Student: Which surface does this nanobody cover on its target, a PilT domain protein from Virgisporangium ochraceum?

Target: MSVLVLDTSAIVAFTQGSVDVGEPIAEVRDSGGTILVPVVCVVEAARTVDAAMLHLLTEHPACELVPLTGNEWPMAATTTLMLGRLDLATSLMAAASRGGFVLTGEPLAYGALGEDVVISLGA

Starting nanobody: QVQLVESGGGLVQPGGSLRLSCAASGFLVLIADMYWVRQAPGKGPEWLSHMRAGSSKKKYTDSVKGRFTISRDNAKNTLYLQMNSLKPDDTAVYYCVANFPALGDVLYWGQGTQVTVSS

Folding the sequences together gives this model.
């Protein structure tokens, strides 16, 4: 079973109709896998993307919304210190805990930490 | 908040095997350089093996290469050391260590677990 996490940039690309996101999503669905959508990444995407488009993703039956819960604050804090952004931290946390990969349009933002777990859009 | 807890040590005969575990809390093992270090009585620390943050590559010192295997399970947030073909010289307290080089090489040590290899 495959697990794919959409970070902020992947969410934005999805709402813009990008085939670079659509095709991996379809492949994961077809294999019986799961698409994870971190809530913090949705919140960040909402700064620039219409809520109607975000609802198409978050209400999709193949997608699982992943919250940042209160007891996760120490792990989120340490991961954010290493990455510089909370939204990317929640993506990396979701991928690590579920044994999956992060799909992103900004792979350089993860640096060396993404070597084994980050996939670039269009790759 | 950062904690490392080792387990799996004990008494074993020469040629035997043990599997050490290091459970991490407060950070993802994926984001830290993770090490196994041992210290025998009266000796300095010996840095045995490590996995760098974000990488599956494994490194070993010559004295354990081929006998010990480091591994990381991100979903369990745990680092492991499989120790095979144990020798009396392997008798030591074994520590799990996390290093955060982006934060100025901050080191966190576990409490250690005793391994004793005796015939």
């Amino acid at each position: 079973m495959s697990v794919l996490v959409l970070d902020t940039s992947a969410i934005v690309a999805f709402t813009q109709g990008s085939v670079d996101v659509g095709e991996p999503i379809a492949e994961v669905r077809d294999s019986g896998g799961t698409i994870l959508v971190p809530v913090v990444c949705v919140v960040e995407a909402a700064r620039t993307v219409d809520a109607a488009m975000l609802h198409l993703l978050t209400e999709h039956p193949a997608c699982e919304l992943v919250p940042l819960t209160g007891n996760e604050w120490p792990m989120a804090a340490t991961t954010t210190l290493m990455l510089g952004r909370l939204d990317l931290a929640t993506s990396l946390m979701a991928a690590a805990s579920r044994g999956g990969f992060v799909l992103t349009g900004e792979p350089l933002a993860y640096g060396a930490l993404g070597e084994d777990v980050v996939i670039s859009l269009g790759a | 908040q950062v904690q490392l807890v080792e387990s799996g040590g004990g008494l074993v005969q020469p040629g035997g095997s043990l599997r050490l575990s290091c459970a991490a809390s407060g950070f993802l093992v994926l984001i830290a350089d993770m090490y196994w270090v041992r210290q025998a009585p009266g000796k300095g620390p010996e840095w045995l093996s490590h996995m760098r943050a974000g990488s599956s590559k494994k490194k070993y010192t010559d004295s354990v290469k081929g006998r010990f295997t480091i591994s990381r399970d991100n979903a369990k947030n745990t680092l492991y050391l499989q120790m095979n073909s144990l020798k009396p010289d392997d008798t030591a307290v074994y520590y799990c260590v996390a290093n955060f080089p982006a934060l100025g090489d901050v080191l966190y040590w576990g409490q250690g677990t005793q391994v004793t290899v005796s015939s």

Tutor: A largely helical, hydrophobic patch including Met75, Met82, Leu92 and Met93, bordered by a loop bearing Asp116 and Val117. Numbering runs sequentially along each chain, without an antibody scheme. The structures and binding effects all come from computer models, not measurements. Each mutant is compared with the parent sequence, the best design so far.

Student: Binder Phe27 in CDR1 rests on target Thr78, and Ala102 in CDR3 on target Met82. Is F27P with A102R predicted to be harmful or helpful?

Tutor: Very harmful, apparently, and no reliable bound structure emerges. Proline may distort CDR1, but either replacement could be responsible.

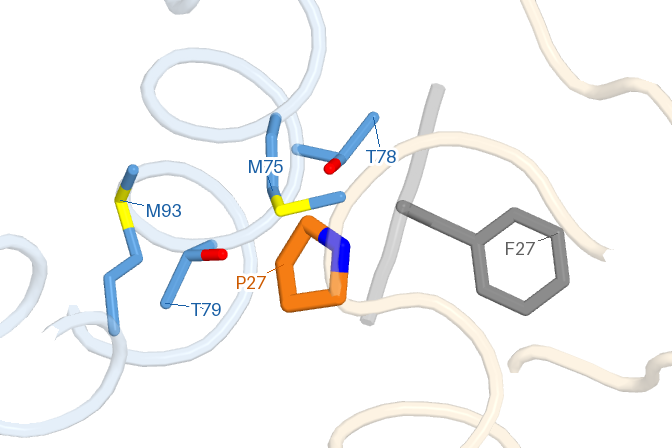
F27P overlaid on the parent's pose near Met75, Thr78 and Thr79, with the old side chain gray, the new orange and target residues blue. Only one of the repeated predictions is pictured each time, with dashes for its possible hydrogen bonds; a bond that most other predictions lack is treated as absent in the text.

Student: Binder Ile31 contacts target Thr78, Thr79, Met82 and Leu113, while Ser56 in CDR2 hydrogen-bonds to target Asp116. Is predicted binding stronger or weaker with I31P and S56N?

Tutor: Much weaker, with no dependable placement. Losing either isoleucine's broad packing or serine's hydroxyl could explain it.

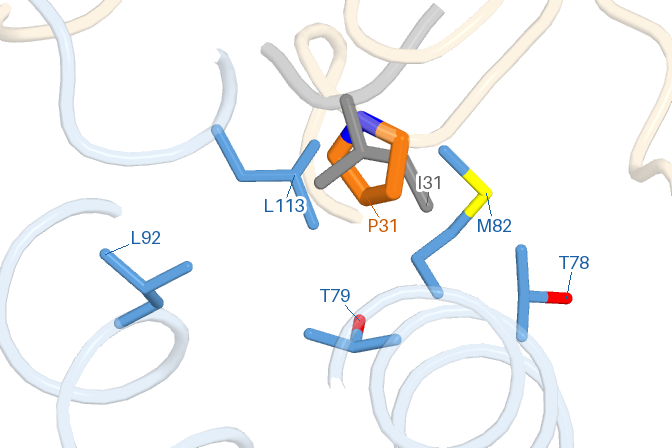
I31P near target Thr78, Thr79, Met82 and Leu113.

Student: Binder Leu30 lies against target Leu92 and Val117, and Phe100 grazes target Met82. Do L30M and F100I make a weaker binder in the model?

Tutor: Yes, weaker, and its position is uncertain. Both replacements stay hydrophobic, so shape may matter.

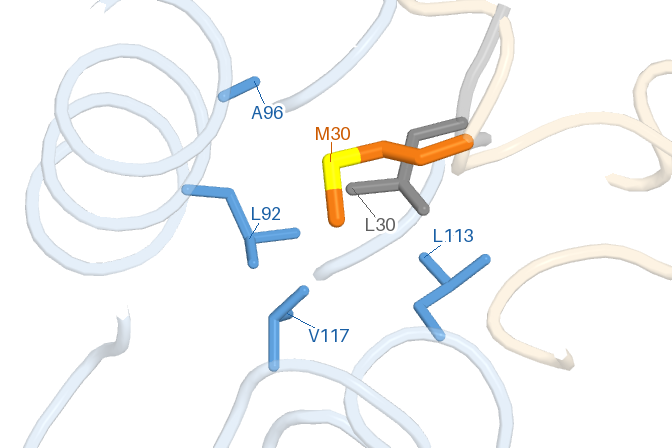
L30M near target Leu92 and Val117.

Student: Binder Ala53 in CDR2 just brushes target Ala112 and Leu113. Is A53L expected to harm or help?

Tutor: Harm, apparently. The model cannot place the mutant confidently; perhaps there is too little room for leucine.

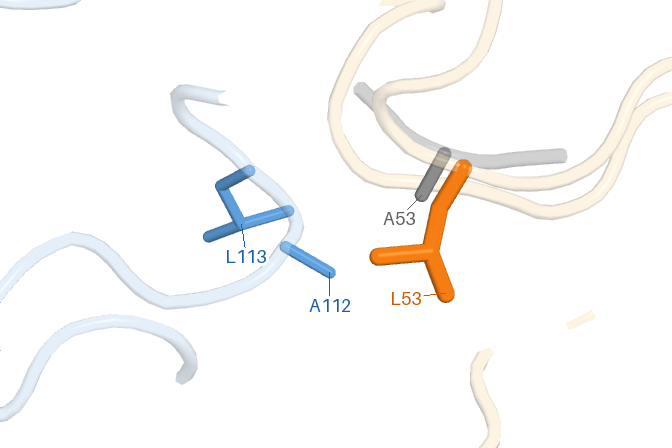
A53L beside target Ala112 and Leu113.

Student: Binder Leu28 nestles against target Met75, Met93 and Ala96, while Ser55 skims target Glu115 and Asp116. Do L28K and S55P give stronger or weaker predicted binding?

Tutor: Far weaker, without a trustworthy complex. Burying lysine's charge among nonpolar groups is probably costly, though proline could also strain CDR2.

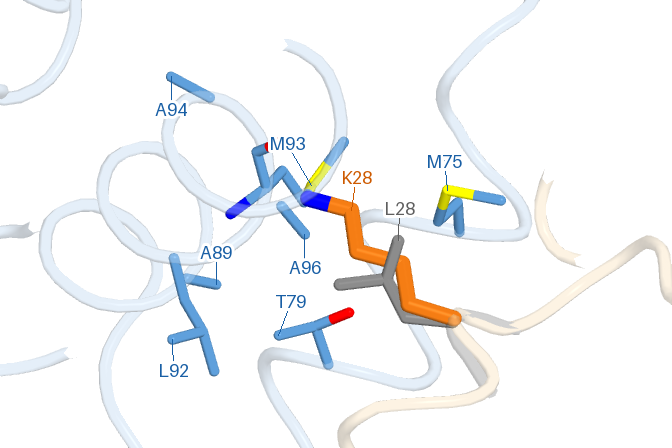
L28K overlaid on the parent's pose near target Met75, Met93 and Ala96.

Student: Binder Gly54 shares a backbone-to-backbone hydrogen bond with target Asp116. Does G54F weaken modelled binding?

Tutor: Yes, greatly, and no clear binding mode remains. That close approach probably depends on glycine's small size or backbone flexibility.

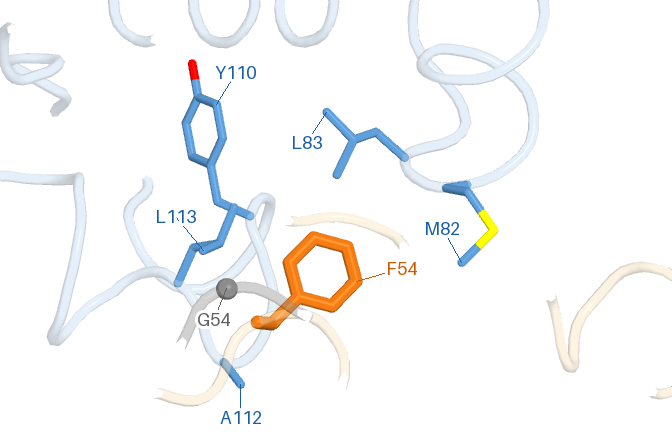
G54F near target Tyr110, Ala112 and Leu113.

Student: Back to binder Leu28, on the target's methionines, and Ser55, near its Glu115 and Asp116. Are L28T and S55G harmful or helpful in the prediction?

Tutor: Very harmful, apparently, with the placement unresolved. Threonine is shorter and more polar than leucine and may cover the patch poorly, although glycine might also loosen CDR2.

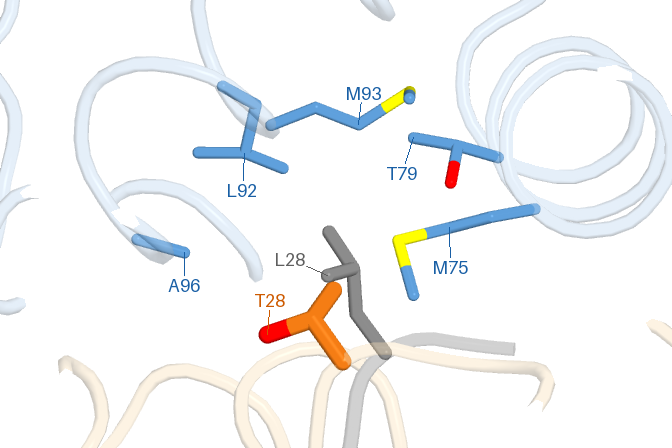
L28T near target Met75, Met93 and Ala96.

Student: F27L changes the binder's contact with target Thr78, and L28E its contact with Met75, Met93 and Ala96. Is expected binding stronger or weaker?

Tutor: Much weaker, again without a credible structure. Three different polar replacements for Leu28 accompany large losses, suggesting a need for hydrophobic packing, though none comes alone.

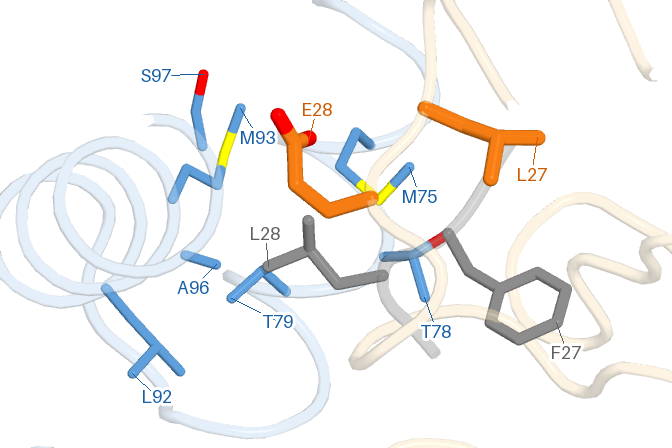
L28E and F27L near target Met75, Thr78, Met93 and Ala96.

Student: Does L30M alone, changing the leucine against target Leu92 and Val117, make a weaker predicted binder?

Tutor: Yes, weaker, with an uncertain pose, so the loss does not require F100I. Leucine's branched tip may fit better than methionine's flexible chain.

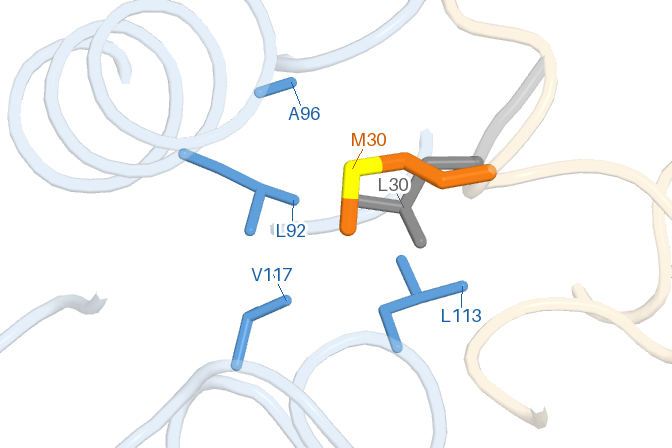
L30M alone, near target Leu92, Ala96 and Val117.

Student: Binder Ala102 touches target Met82. Is A102P predicted to be harmful or helpful?

Tutor: Neither, apparently. Proline keeps that contact, suggesting the loop tolerates its ring without benefiting. The starting design remains the parent sequence.

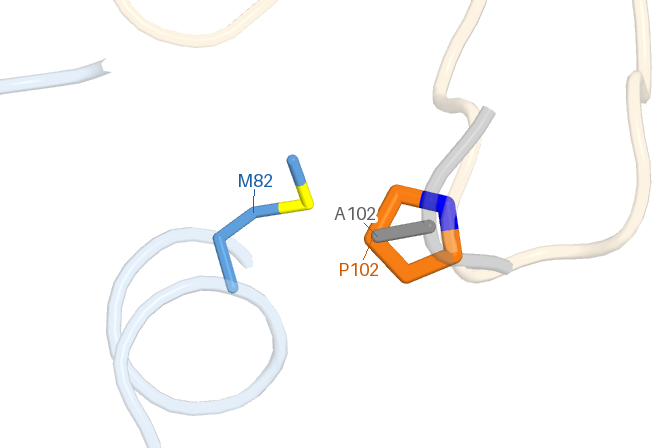
A102P beside target Met82.

Student: And A102K, at that same contact with target Met82: stronger or weaker in the model?

Tutor: Stronger. Lys102 packs against Met82 and adds a hydrogen bond to its backbone. Its long chain probably supplies the packing while its amino group reaches the carbonyl. A102K enters the parent sequence.

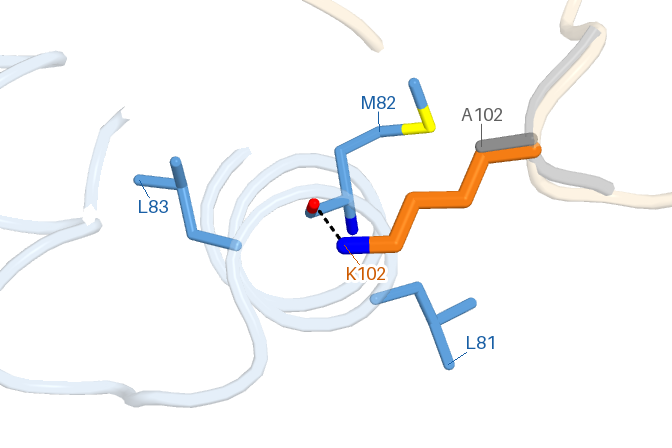
A102K near target Leu81, Met82 and Leu83.

Student: Binder Ser55 grazes target Glu115 and Asp116, and Lys102 has that bond to target Met82. Do S55F and K102R weaken predicted binding?

Tutor: Yes. Phe55 gains packing on target Ala112 and Glu115, while Arg102 still touches Met82 but lacks the hydrogen bond. That loss may outweigh the gain, or the ring itself may be unwelcome. Lys102 stays.

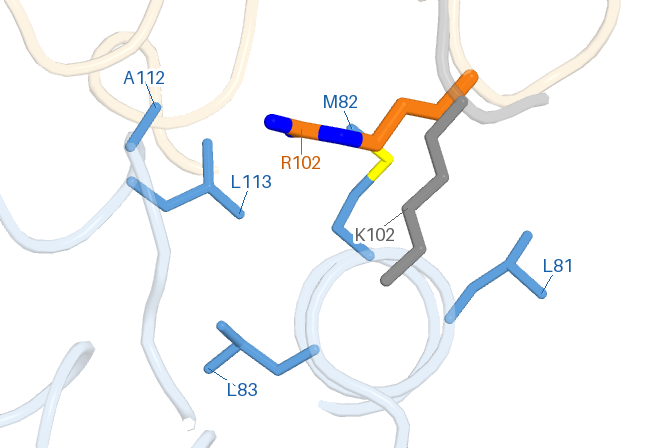
K102R near target Leu81, Met82 and Leu83.

Student: The backbone of binder Gly26 hydrogen-bonds to target Thr78, and Pro101 has no lasting target contact. Are G26N and P101V expected to be harmful or helpful?

Tutor: Helpful, apparently. Asn26 preserves the bond and adds packing on target Pro74; Val101 has no lasting contact either. The extra packing may help, as might a change in CDR3's shape. Both join the parent sequence.

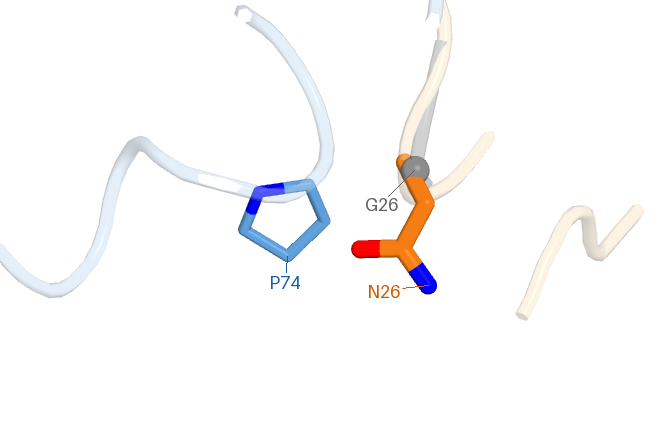
G26N beside target Pro74.

Student: Binder Leu30 meets target Leu92 and Val117, and Ile31 now meets Thr78, Thr79 and Met82. Are L30I and I31V stronger or weaker, as modelled?

Tutor: Far weaker. Ile30 keeps only Val117, and Val31 only Met82. Binder Leu28 picks up target Leu92 and Phe100 picks up Thr78, seemingly without compensating. Small changes in branching and length probably spoil a close fit.

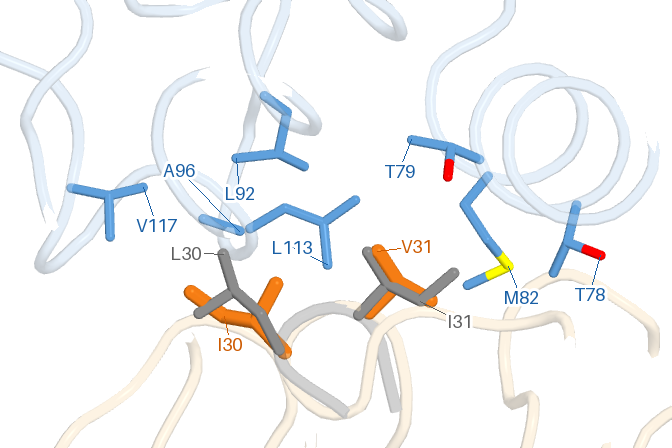
I31V and L30I near target Thr78, Thr79, Met82, Leu92 and Val117.

Student: Binder Ser56 hydrogen-bonds to target Asp116, and Phe100 now packs on target Met82. Do S56D and F100V make a weaker binder in the prediction?

Tutor: Yes, much weaker. Asp56 keeps the backbone bond but sets its negative charge beside Asp116, and binder Arg72 loses its salt bridge to that residue. Val100 still touches Met82, though binder Leu103 no longer does. Binder Ile31 and Lys102 gain contacts with target Leu113 and Leu81, respectively. Repulsion is a likely cause, but F100V may contribute.

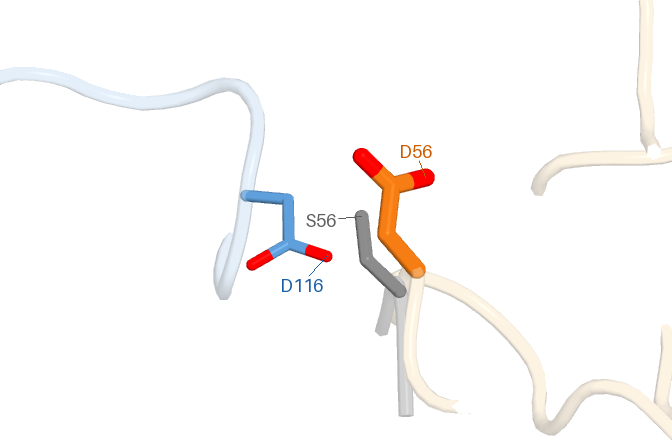
S56D beside target Asp116.

Student: Binder Gly54 bonds to the backbone of target Asp116, and Lys102 to that of Met82. Are G54A and K102A computed to harm or help?

Tutor: Harm, apparently, and severely, leaving no reliable complex. The starting design has a defined pose with Ala102, so suspicion falls mainly on G54A. Even a methyl group may be too much there.

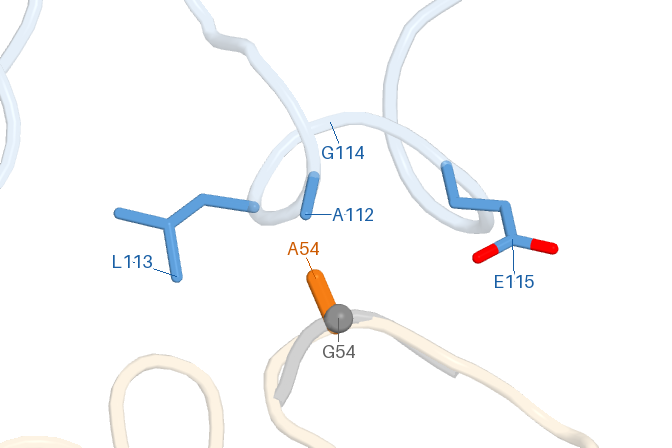
G54A near target Leu113, Gly114 and Glu115.

Student: Binder Asn26 contacts target Pro74 and Thr78, and Leu30 contacts Leu92 and Val117. With N26E and L30W, is predicted binding stronger or weaker?

Tutor: Weaker. Glu26 keeps both contacts. Trp30 keeps leucine's, adds target Asp116 and hydrogen-bonds to the backbone of target Leu113, which binder Ile31 also touches. However, binder Gly54 and Arg72 lose their bonds to Asp116. The large ring may displace them, although glutamate's effect cannot be separated.

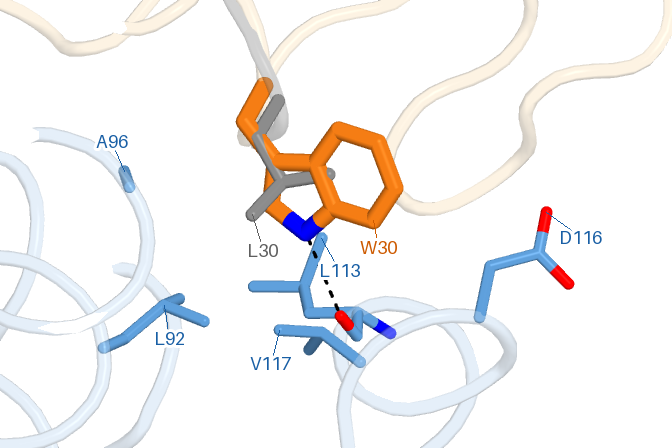
L30W near target Leu92, Leu113, Asp116 and Val117.

Student: In CDR2, binder Arg52 only brushes target Glu115, and Lys58 has no persistent target contact. Do R52S and K58T weaken modelled binding?

Tutor: No, they strengthen it, and both are kept. Neither new residue holds a contact, but binder Ser55 now packs on Glu115. The loop may settle differently; the contacts do not really explain the gain.

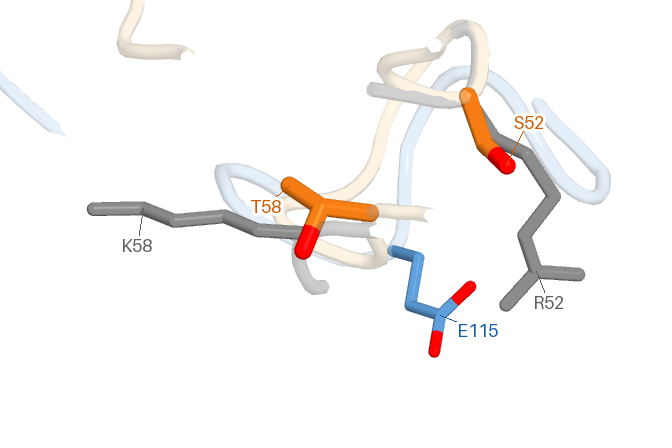
R52S and K58T with target Glu115.

Student: Which design is best overall?

Tutor: That last mutant, carrying G26N, R52S, K58T, P101V and A102K. It is predicted to bind far better than the start, with moderate confidence in the interface.

Final nanobody: QVQLVESGGGLVQPGGSLRLSCAASNFLVLIADMYWVRQAPGKGPEWLSHMSAGSSKTKYTDSVKGRFTISRDNAKNTLYLQMNSLKPDDTAVYYCVANFVKLGDVLYWGQGTQVTVSS

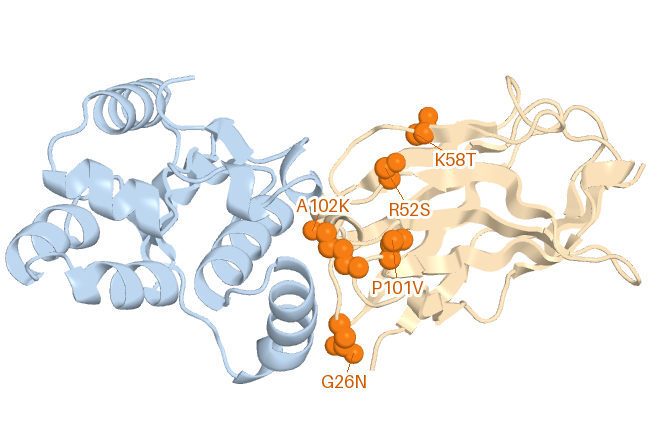
The final complex, with the target pale blue, the binder pale orange and side chains differing from the start as orange spheres.

Student: So what does this target want from a binder?

Tutor: The predictions favor closely fitted hydrophobic side chains in CDR1: Phe27 on target Thr78, Leu28 on Met75, Met93 and Ala96, Leu30 on Leu92 and Val117, and Ile31 on Thr79 and Met82. Asn26 extends this surface to target Pro74.

At target Asp116, they favor glycine at binder position 54 for the backbone bond, serine at 56 for hydrogen bonding and Arg72 for a salt bridge. Around target Met82, they favor binder Phe100, Leu103 and Lys102, although the final model retains only lysine's packing, without its hydrogen bond.

They argue against added bulk at binder positions 53 and 54 and methionine at 30. More tentatively, since these replacements come in pairs, avoid prolines in CDR1, polar residues at 28, reshaped side chains at 30 and 31, and a negative charge facing target Asp116.